Student: This site mixes greasy leucines and valines with charged side chains and loops of exposed backbone. How does a binder cover the grease without stranding polar groups away from water?

Tutor: That depends on which side chain goes where. What are the molecules?

Student: The target is a DUF1456 family protein from an unclassified Gilliamella, and the binder is a nanobody.

Target: MLFIMQANKIFNNLLHLAGLVETLDVVVELMKKSGYEVSISQIRDWRRSKNSKNYRAVPDYALEVLFNYLFDLKKSNVKNVL

Starting nanobody: QVQLVETGGGLVQAGGSLRLSCVASGGTEGIAEVGWFRQAPGKERDFVAGILLVVDLPYYQDSVKGRFTISRDNAKNTVYLQMNSLKPEDTAVYYCKAKYDPFSRVPGPREVWGRGTLVTVSS

Predicted starting complex, target first:
Amino acid sequence: MLFIMQANKIFNNLLHLAGLVETLDVVVELMKKSGYEVSISQIRDWRRSKNSKNYRAVPDYALEVLFNYLFDLKKSNVKNVL
Amino acid sequence: QVQLVETGGGLVQAGGSLRLSCVASGGTEGIAEVGWFRQAPGKERDFVAGILLVVDLPYYQDSVKGRFTISRDNAKNTVYLQMNSLKPEDTAVYYCKAKYDPFSRVPGPREVWGRGTLVTVSS
């Protein structure tokens, strides 16, 4: 079974879960820390649906960077709680 | 709920330096980000610099890059803003803000502001 959910929808959901939807410049810096030069314009395009004029599919690395950040937050939160 | 207190503001000549401190006390567990913002008279509160704590990643508004440095001392629950090469347009009340990560179970607001510290840069 392949992806059922569109990658851009997953990216947008990760932004919301990470608390970064209002601060896309932070996302630029996270990508840069992981070795990827991206613009705010590119990040906005990765949030668009397939039907959008400016649609651009989110690359795998952008999903990975956000997921790893979420994982780091979860590990830190669990440690602090315990 | 975390409490934030800014110190280090004051009057300084253009070209000078100041270091601001944001001391956190109380519910500091689960804070994901700390940022500095500033508000000049008659203007909106604008972002200056921030740091993502879990990955130790500073980030800056373009107008302050190379002049300002955000840093932290975990042992003192303190975040600093080193401001060098100050200009009259940097004059503002500076506020720190803390934001809890989405996994934190905190009562009350997930973003907390300090009371601010005044920075005046004279020409």
């Amino acid at each position: 079974m392949l992806f059922i959910m569109q990658a851009n929808k997953i990216f947008n959901n990760l932004l919301h879960l990470a608390g970064l939807v209002e601060t896309l410049d932070v996302v630029v810096e996270l990508m840069k820390k992981s070795g990827y030069e991206v613009s705010i314009s590119q990040i906005r395009d990765w949030r668009r649906s397939k039907n959008s004029k400016n649609y651009r599919a989110v690359p795998d690395y952008a999903l990975e960077v956000l997921f790893n950040y979420l994982f780091d937050l979860k590990k830190s939160n669990v440690k602090n709680v315990l | 709920q975390v409490q934030l207190v800014e110190t280090g503001g004051g009057l300084v000549q253009a070209g000078g330096s100041l270091r601001l401190s944001c001391v956190a006390s109380g519910g500091t567990e689960g804070i994901a980000e700390v940022g500095w913002f500033r508000q000049a008279p008659g203007k909106e509160r604008d972002f200056v610099a921030g740091i993502l704590l879990v990955v130790d990643l500073p980030y800056y508004q373009d107008s302050v890059k190379g002049r300002f440095t955000i840093s932290r001392d975990n042992a003192k629950n303190t975040v600093y803003l080193q401001m060098n090469s100050l200009k009259p347009e940097d004059t503002a009340v500076y506020y720190c803000k803390a934001k809890y990560d989405p996994f934190s179970r905190v009562p009350g607001p997930r973003e907390v502001w300090g009371r601010g510290t005044l920075v005046t840069v004279s020409s």

Tutor: Numbering is sequential along each chain, with no antibody scheme. Every structure and binding verdict here is computed, not measured. Each mutant is built on, and compared with, the best design so far, the incumbent.

Student: In CDR2, Leu52 rests on the target's Val26, Leu30 and Tyr69, Val54 on its Tyr69, Asp72 and Leu73, and Val55 on its Lys33 and Tyr69. With L52K, V54L and V55T, is predicted binding up, down or flat?

Tutor: Far down, with no reliable pose. Burying lysine's charge in a greasy patch is a plausible cause, though the three changes can't be separated.

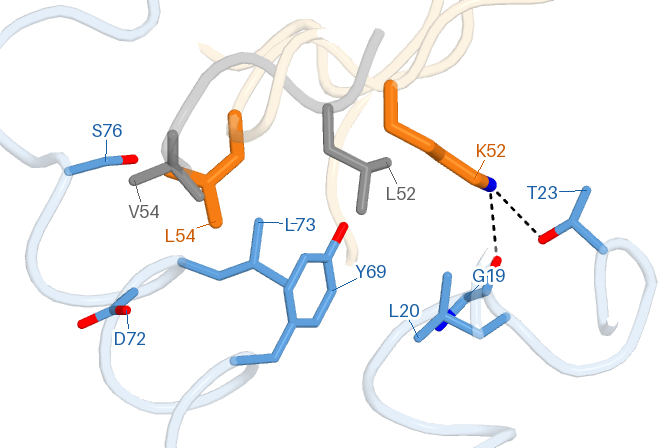
L52K and V54L near the target's Leu20, Tyr69 and Leu73, with old side chains gray, new ones orange and target residues blue. Each close-up shows one of several predicted models, with close polar atoms joined by dashes; the text counts only contacts that most of the models share.

Student: CDR1's Glu33 grazes the target's Gly19 and Leu20. After E33L, is the binder predicted to attach better?

Tutor: No, less well. Leucine finds no lasting contact, and Val55 loses the target's Lys33. Perhaps this spot beside exposed backbone suits a polar group.

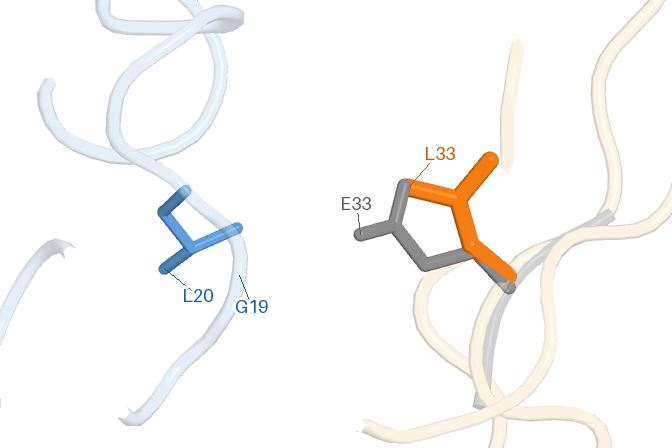
E33L beside the target's Gly19 and Leu20.

Student: Val54 lies on the target's Tyr69, Asp72 and Leu73, and CDR3's Ser104 hydrogen-bonds to its Asn77. Any predicted penalty from V54T with S104P?

Tutor: None, and no bonus either. Thr54 keeps only Asp72 and Pro104 holds nothing steadily, but the binder's Asp101 gains a salt bridge to the target's Lys74, possibly compensating. The starting design stays.

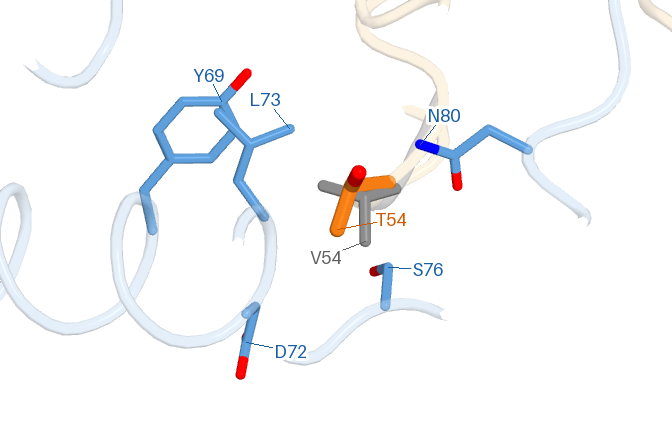
V54T near the target's Tyr69, Asp72 and Leu73.

Student: Val54 and Val55 flank the target's Tyr69. Would omitting V54H with V55D mean missing a better binder?

Tutor: No, predicted binding declines, and the pose is uncertain. Two polar replacements probably cover that ring poorly, and aspartate may repel the target's Asp72.

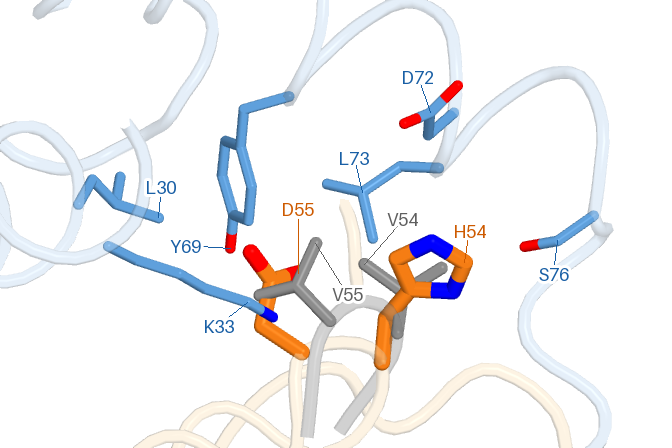
V54H and V55D near the target's Lys33, Tyr69 and Asp72.

Student: Glu33 only brushes the target's Gly19 and Leu20, while CDR2's Tyr59 sits on its Val26. Can E33Q with Y59W be regarded as beneficial?

Tutor: Yes, greatly, by prediction, and this becomes the incumbent. Gln33 hydrogen-bonds to Gly19's backbone; its amide can donate to a carbonyl, which glutamate cannot. Trp59's larger ring spans the target's Thr23, Asp25 and Val26 and hydrogen-bonds to Asp25. Either mutation or both could be responsible.

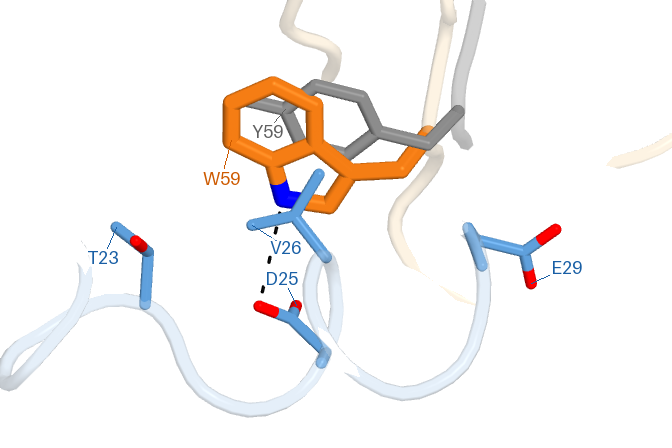
Y59W beside the target's Thr23, Asp25 and Val26.

Student: In CDR3, Asp101 hydrogen-bonds to the target's Asn77, and Phe103 lies against its Leu70, Leu73, Lys74 and Asn77. D101Y with F103W: up, down or flat?

Tutor: Far down in the prediction. Tyr101 bonds to the backbone of the target's Leu17 and Ala18, and Trp103 to Asn77, but Trp103 misses Leu70 and Trp59 loses the target's Asp25. The added bulk may shift the binder.

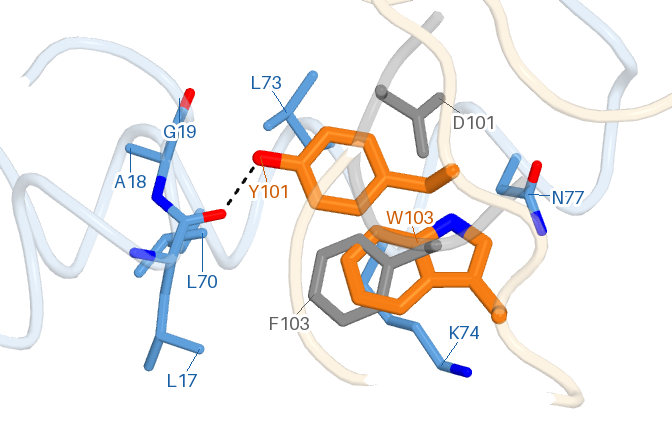
D101Y and F103W near the target's Leu17, Leu70 and Leu73.

Student: CDR2's Leu57 touches the target's Glu29, Leu30 and Lys33, while Val54 and Phe103 share its Leu73. Does the mutant with V54A, L57Y and F103S attach better?

Tutor: No, far less well, as modelled. Ala54 loses the target's Tyr69, Tyr57 misses Leu30, and Ser103 leaves both Leu70 and Leu73. Lost hydrophobic cover is the likely shared cause.

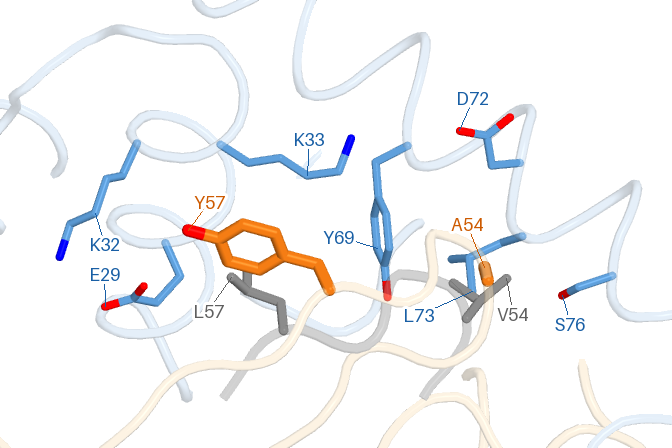
V54A and L57Y near the target's Glu29, Lys33 and Leu73.

Student: The binder's Glu29, in CDR1, skims the target's Asn80. Leu57 touches the target's Glu29, Leu30 and Lys33, and Pro58 just reaches that glutamate. Any penalty from E29I, L57H and P58K?

Tutor: Yes, a large predicted one. Ile29 meets Asn80 and His57 hydrogen-bonds to the target's Glu29, but Lys58 finds no steady partner. Leu30 is lost again, and Leu52 and Val54 leave the target's Tyr69. Removing proline may also loosen CDR2.

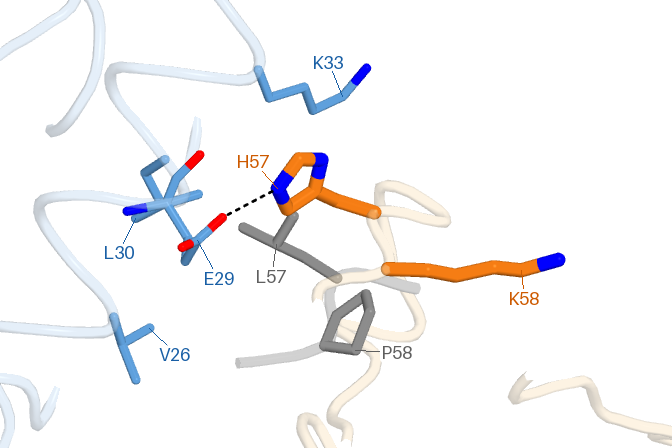
L57H and P58K near the target's Glu29, Leu30 and Lys33.

Student: CDR1's Gly30 has no stable contact. Would omitting G30R mean missing a better binder?

Tutor: Yes, it is predicted to bind better and becomes the incumbent. Arg30 hydrogen-bonds to the backbone of the target's Leu73 and Ser76, at a helix end where free carbonyls would suit arginine. The binder's Ile31 now pairs backbones with the target's Val81, and framework Arg72 bonds to its Leu82. Engaging that tail may be part of the gain.

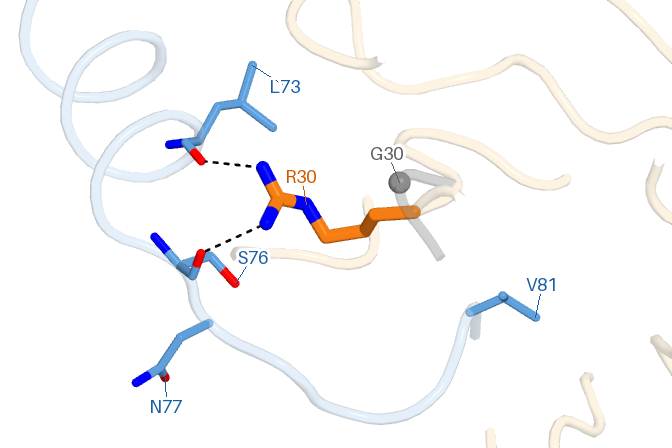
G30R near the target's Leu73, Ser76 and Val81.

Student: Val54 still contacts the target's Tyr69, Asp72 and Leu73. Is V54L alone beneficial?

Tutor: No, it is inconsequential in the prediction, so valine stays. Leucine keeps Asp72 and Leu73 but loses Tyr69. That tolerance suggests the first mutant's trouble lies with L52K or V55T.

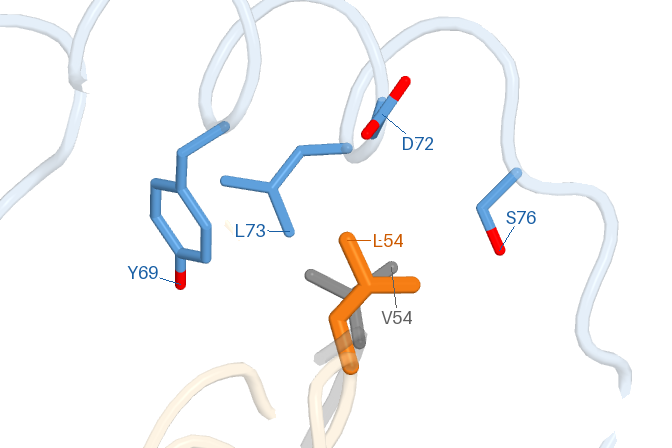
V54L beside the target's Tyr69, Asp72 and Leu73.

Student: Trp59 covers the target's Thr23, Asp25 and Val26, with a hydrogen bond to Asp25. W59N: up, down or flat?

Tutor: Predicted binding is down. Asparagine touches the target's Val26 and Glu29 but gives up Thr23 and Asp25. The broad ring probably matters more than its hydrogen bond, which the V54L mutant loses without evident cost.

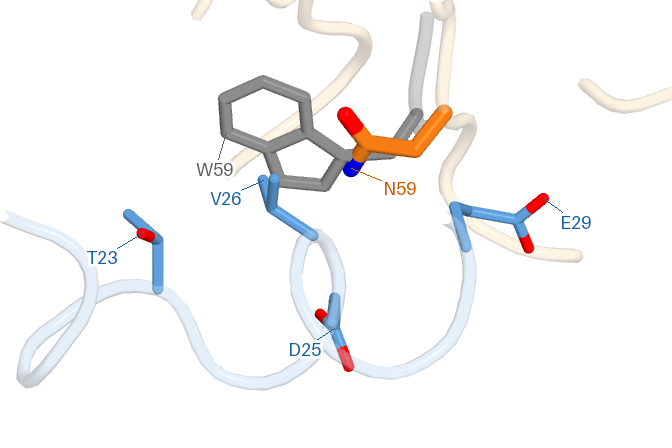
W59N near the target's Thr23, Asp25, Val26 and Glu29.

Student: Arg30 bonds to the backbone of the target's Leu73 and Ser76, and Asp101 now hardly reaches Leu73. After R30G with D101S, does the binder attach better?

Tutor: No, about as before in the prediction, so Arg30 stays. Gly30 and Ser101 make only glancing contacts, and the bonds from Ile31 and Arg72 to the target's tail disappear. Serine might offset losing arginine, but the contacts don't show how.

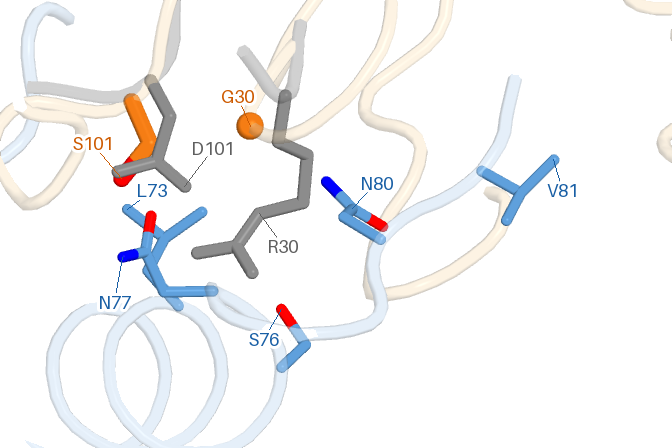
R30G and D101S near the target's Leu73, Ser76 and Asn77.

Student: Ile31 pairs with the target's Val81 and leans on Val81 and Leu82, Val55 touches its Tyr69, and Asp101 grazes its Leu73. Any penalty from I31F, V55A and D101S?

Tutor: None; it's a predicted bonus, and all three enter the incumbent. Phe31 keeps isoleucine's contacts, Ala55 keeps Tyr69 and adds a backbone hydrogen bond to the target's Lys33, and Ser101 remains peripheral. Framework Asn74 and Ala75 gain bonds to the target's Asn80. The tail may be better seated, though no single mutation can be credited.

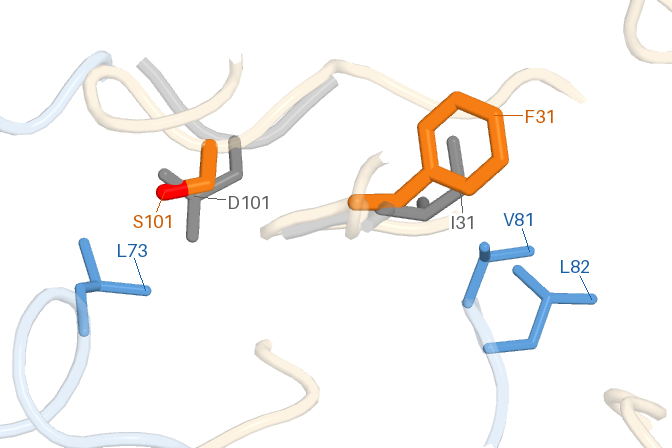
I31F and D101S near the target's Leu73, Val81 and Leu82.

Student: Arg30 now holds the target's Ser76 and Val78, Phe31 its Val81 and Leu82, and Ala55 its Lys33 and Tyr69. Would omitting R30N, F31L and A55R mean missing a better binder?

Tutor: No, predicted binding declines. Arg55 forms a salt bridge with the target's Asp72, but Asn30 makes only faint contact, Leu31 loses Val81, and several framework bonds to the tail vanish. That loosening probably outweighs the new charge pair.

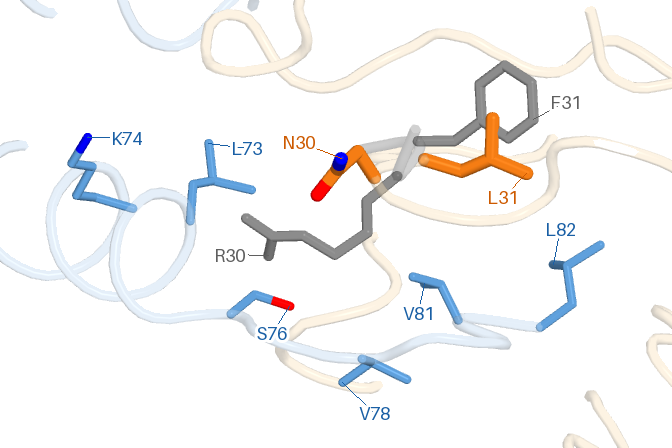
R30N and F31L near the target's Ser76, Val78, Val81 and Leu82.

Student: Gln33 hydrogen-bonds to the backbone of the target's Gly19. Is Q33Y beneficial?

Tutor: No, it is predicted to be detrimental. Tyrosine only skims Gly19, and CDR3's Lys99 also loses its bond there. Given leucine's result too, this position seems to prefer a slender polar side chain.

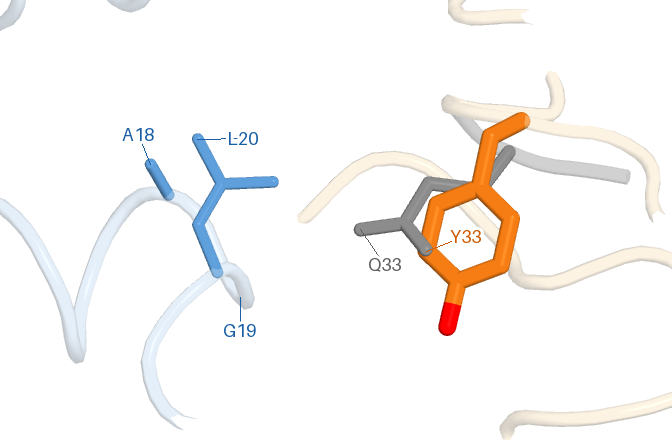
Q33Y beside the target's Ala18, Gly19 and Leu20.

Student: In CDR1, Glu29 brushes the target's Val81, and Ala32 its Tyr69 and Leu73. Val54 rests on its Asp72 and Leu73. E29D, A32V and V54I: up, down or flat?

Tutor: Far down, as computed. Asp29 stays marginal, Val32 presses on Leu73, and Ile54 adds the target's Ser76, while framework bonds to its Asn80 are lost. Crowding around Leu73 is possible, but the contacts don't clearly explain so large a drop.

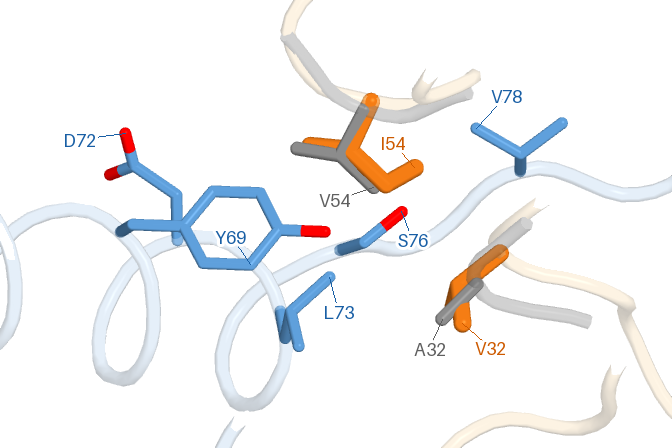
A32V and V54I near the target's Tyr69, Leu73 and Ser76.

Student: Which design is best overall?

Tutor: The one carrying G30R, I31F, E33Q, V55A, Y59W and D101S. It has a confidently modelled interface and is predicted to bind far better than the start.

Final nanobody: QVQLVETGGGLVQAGGSLRLSCVASGGTERFAQVGWFRQAPGKERDFVAGILLVADLPWYQDSVKGRFTISRDNAKNTVYLQMNSLKPEDTAVYYCKAKYSPFSRVPGPREVWGRGTLVTVSS

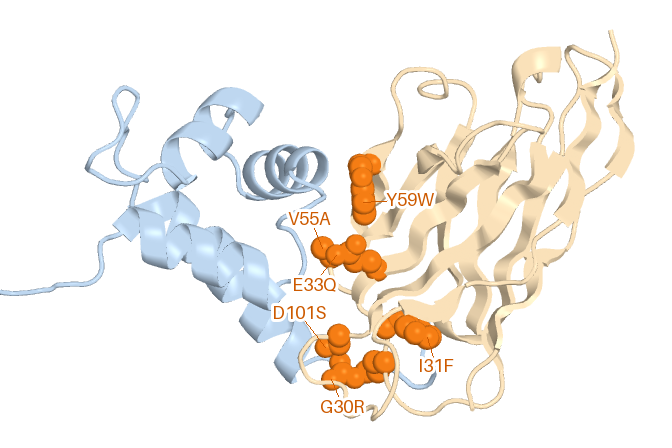
The final complex, with the target pale blue, the binder pale orange and side chains that differ from the start as orange spheres.

Student: So what does this target want?

Tutor: The predictions favor hydrophobic cover on its helices: the binder's Leu52 and Leu57 around the target's Val26, Leu30 and Tyr69, a broad Trp59 over its Thr23 and Val26, and Phe103 on its Leu70 and Leu73. Binder position 54 accepts valine or leucine, and 55 appears to suit something small.

At the target's loops, they favor backbone hydrogen bonds: Gln33 and Lys99 to its Gly19, and Arg30 to its Ser76. Phe31 and the framework's Arg72, Asn74, Ala75 and Asn77 hold the target's tail, from Lys79 to Leu82.

They disfavor leucine or tyrosine at binder position 33 and asparagine at 59. Less certainly, since these changes come in groups, they argue against charges at 52 or 55, replacing Leu57 or Phe103, and added bulk around the target's Leu73. A new hydrogen bond or salt bridge seems poor compensation for uncovering the leucines or releasing the tail.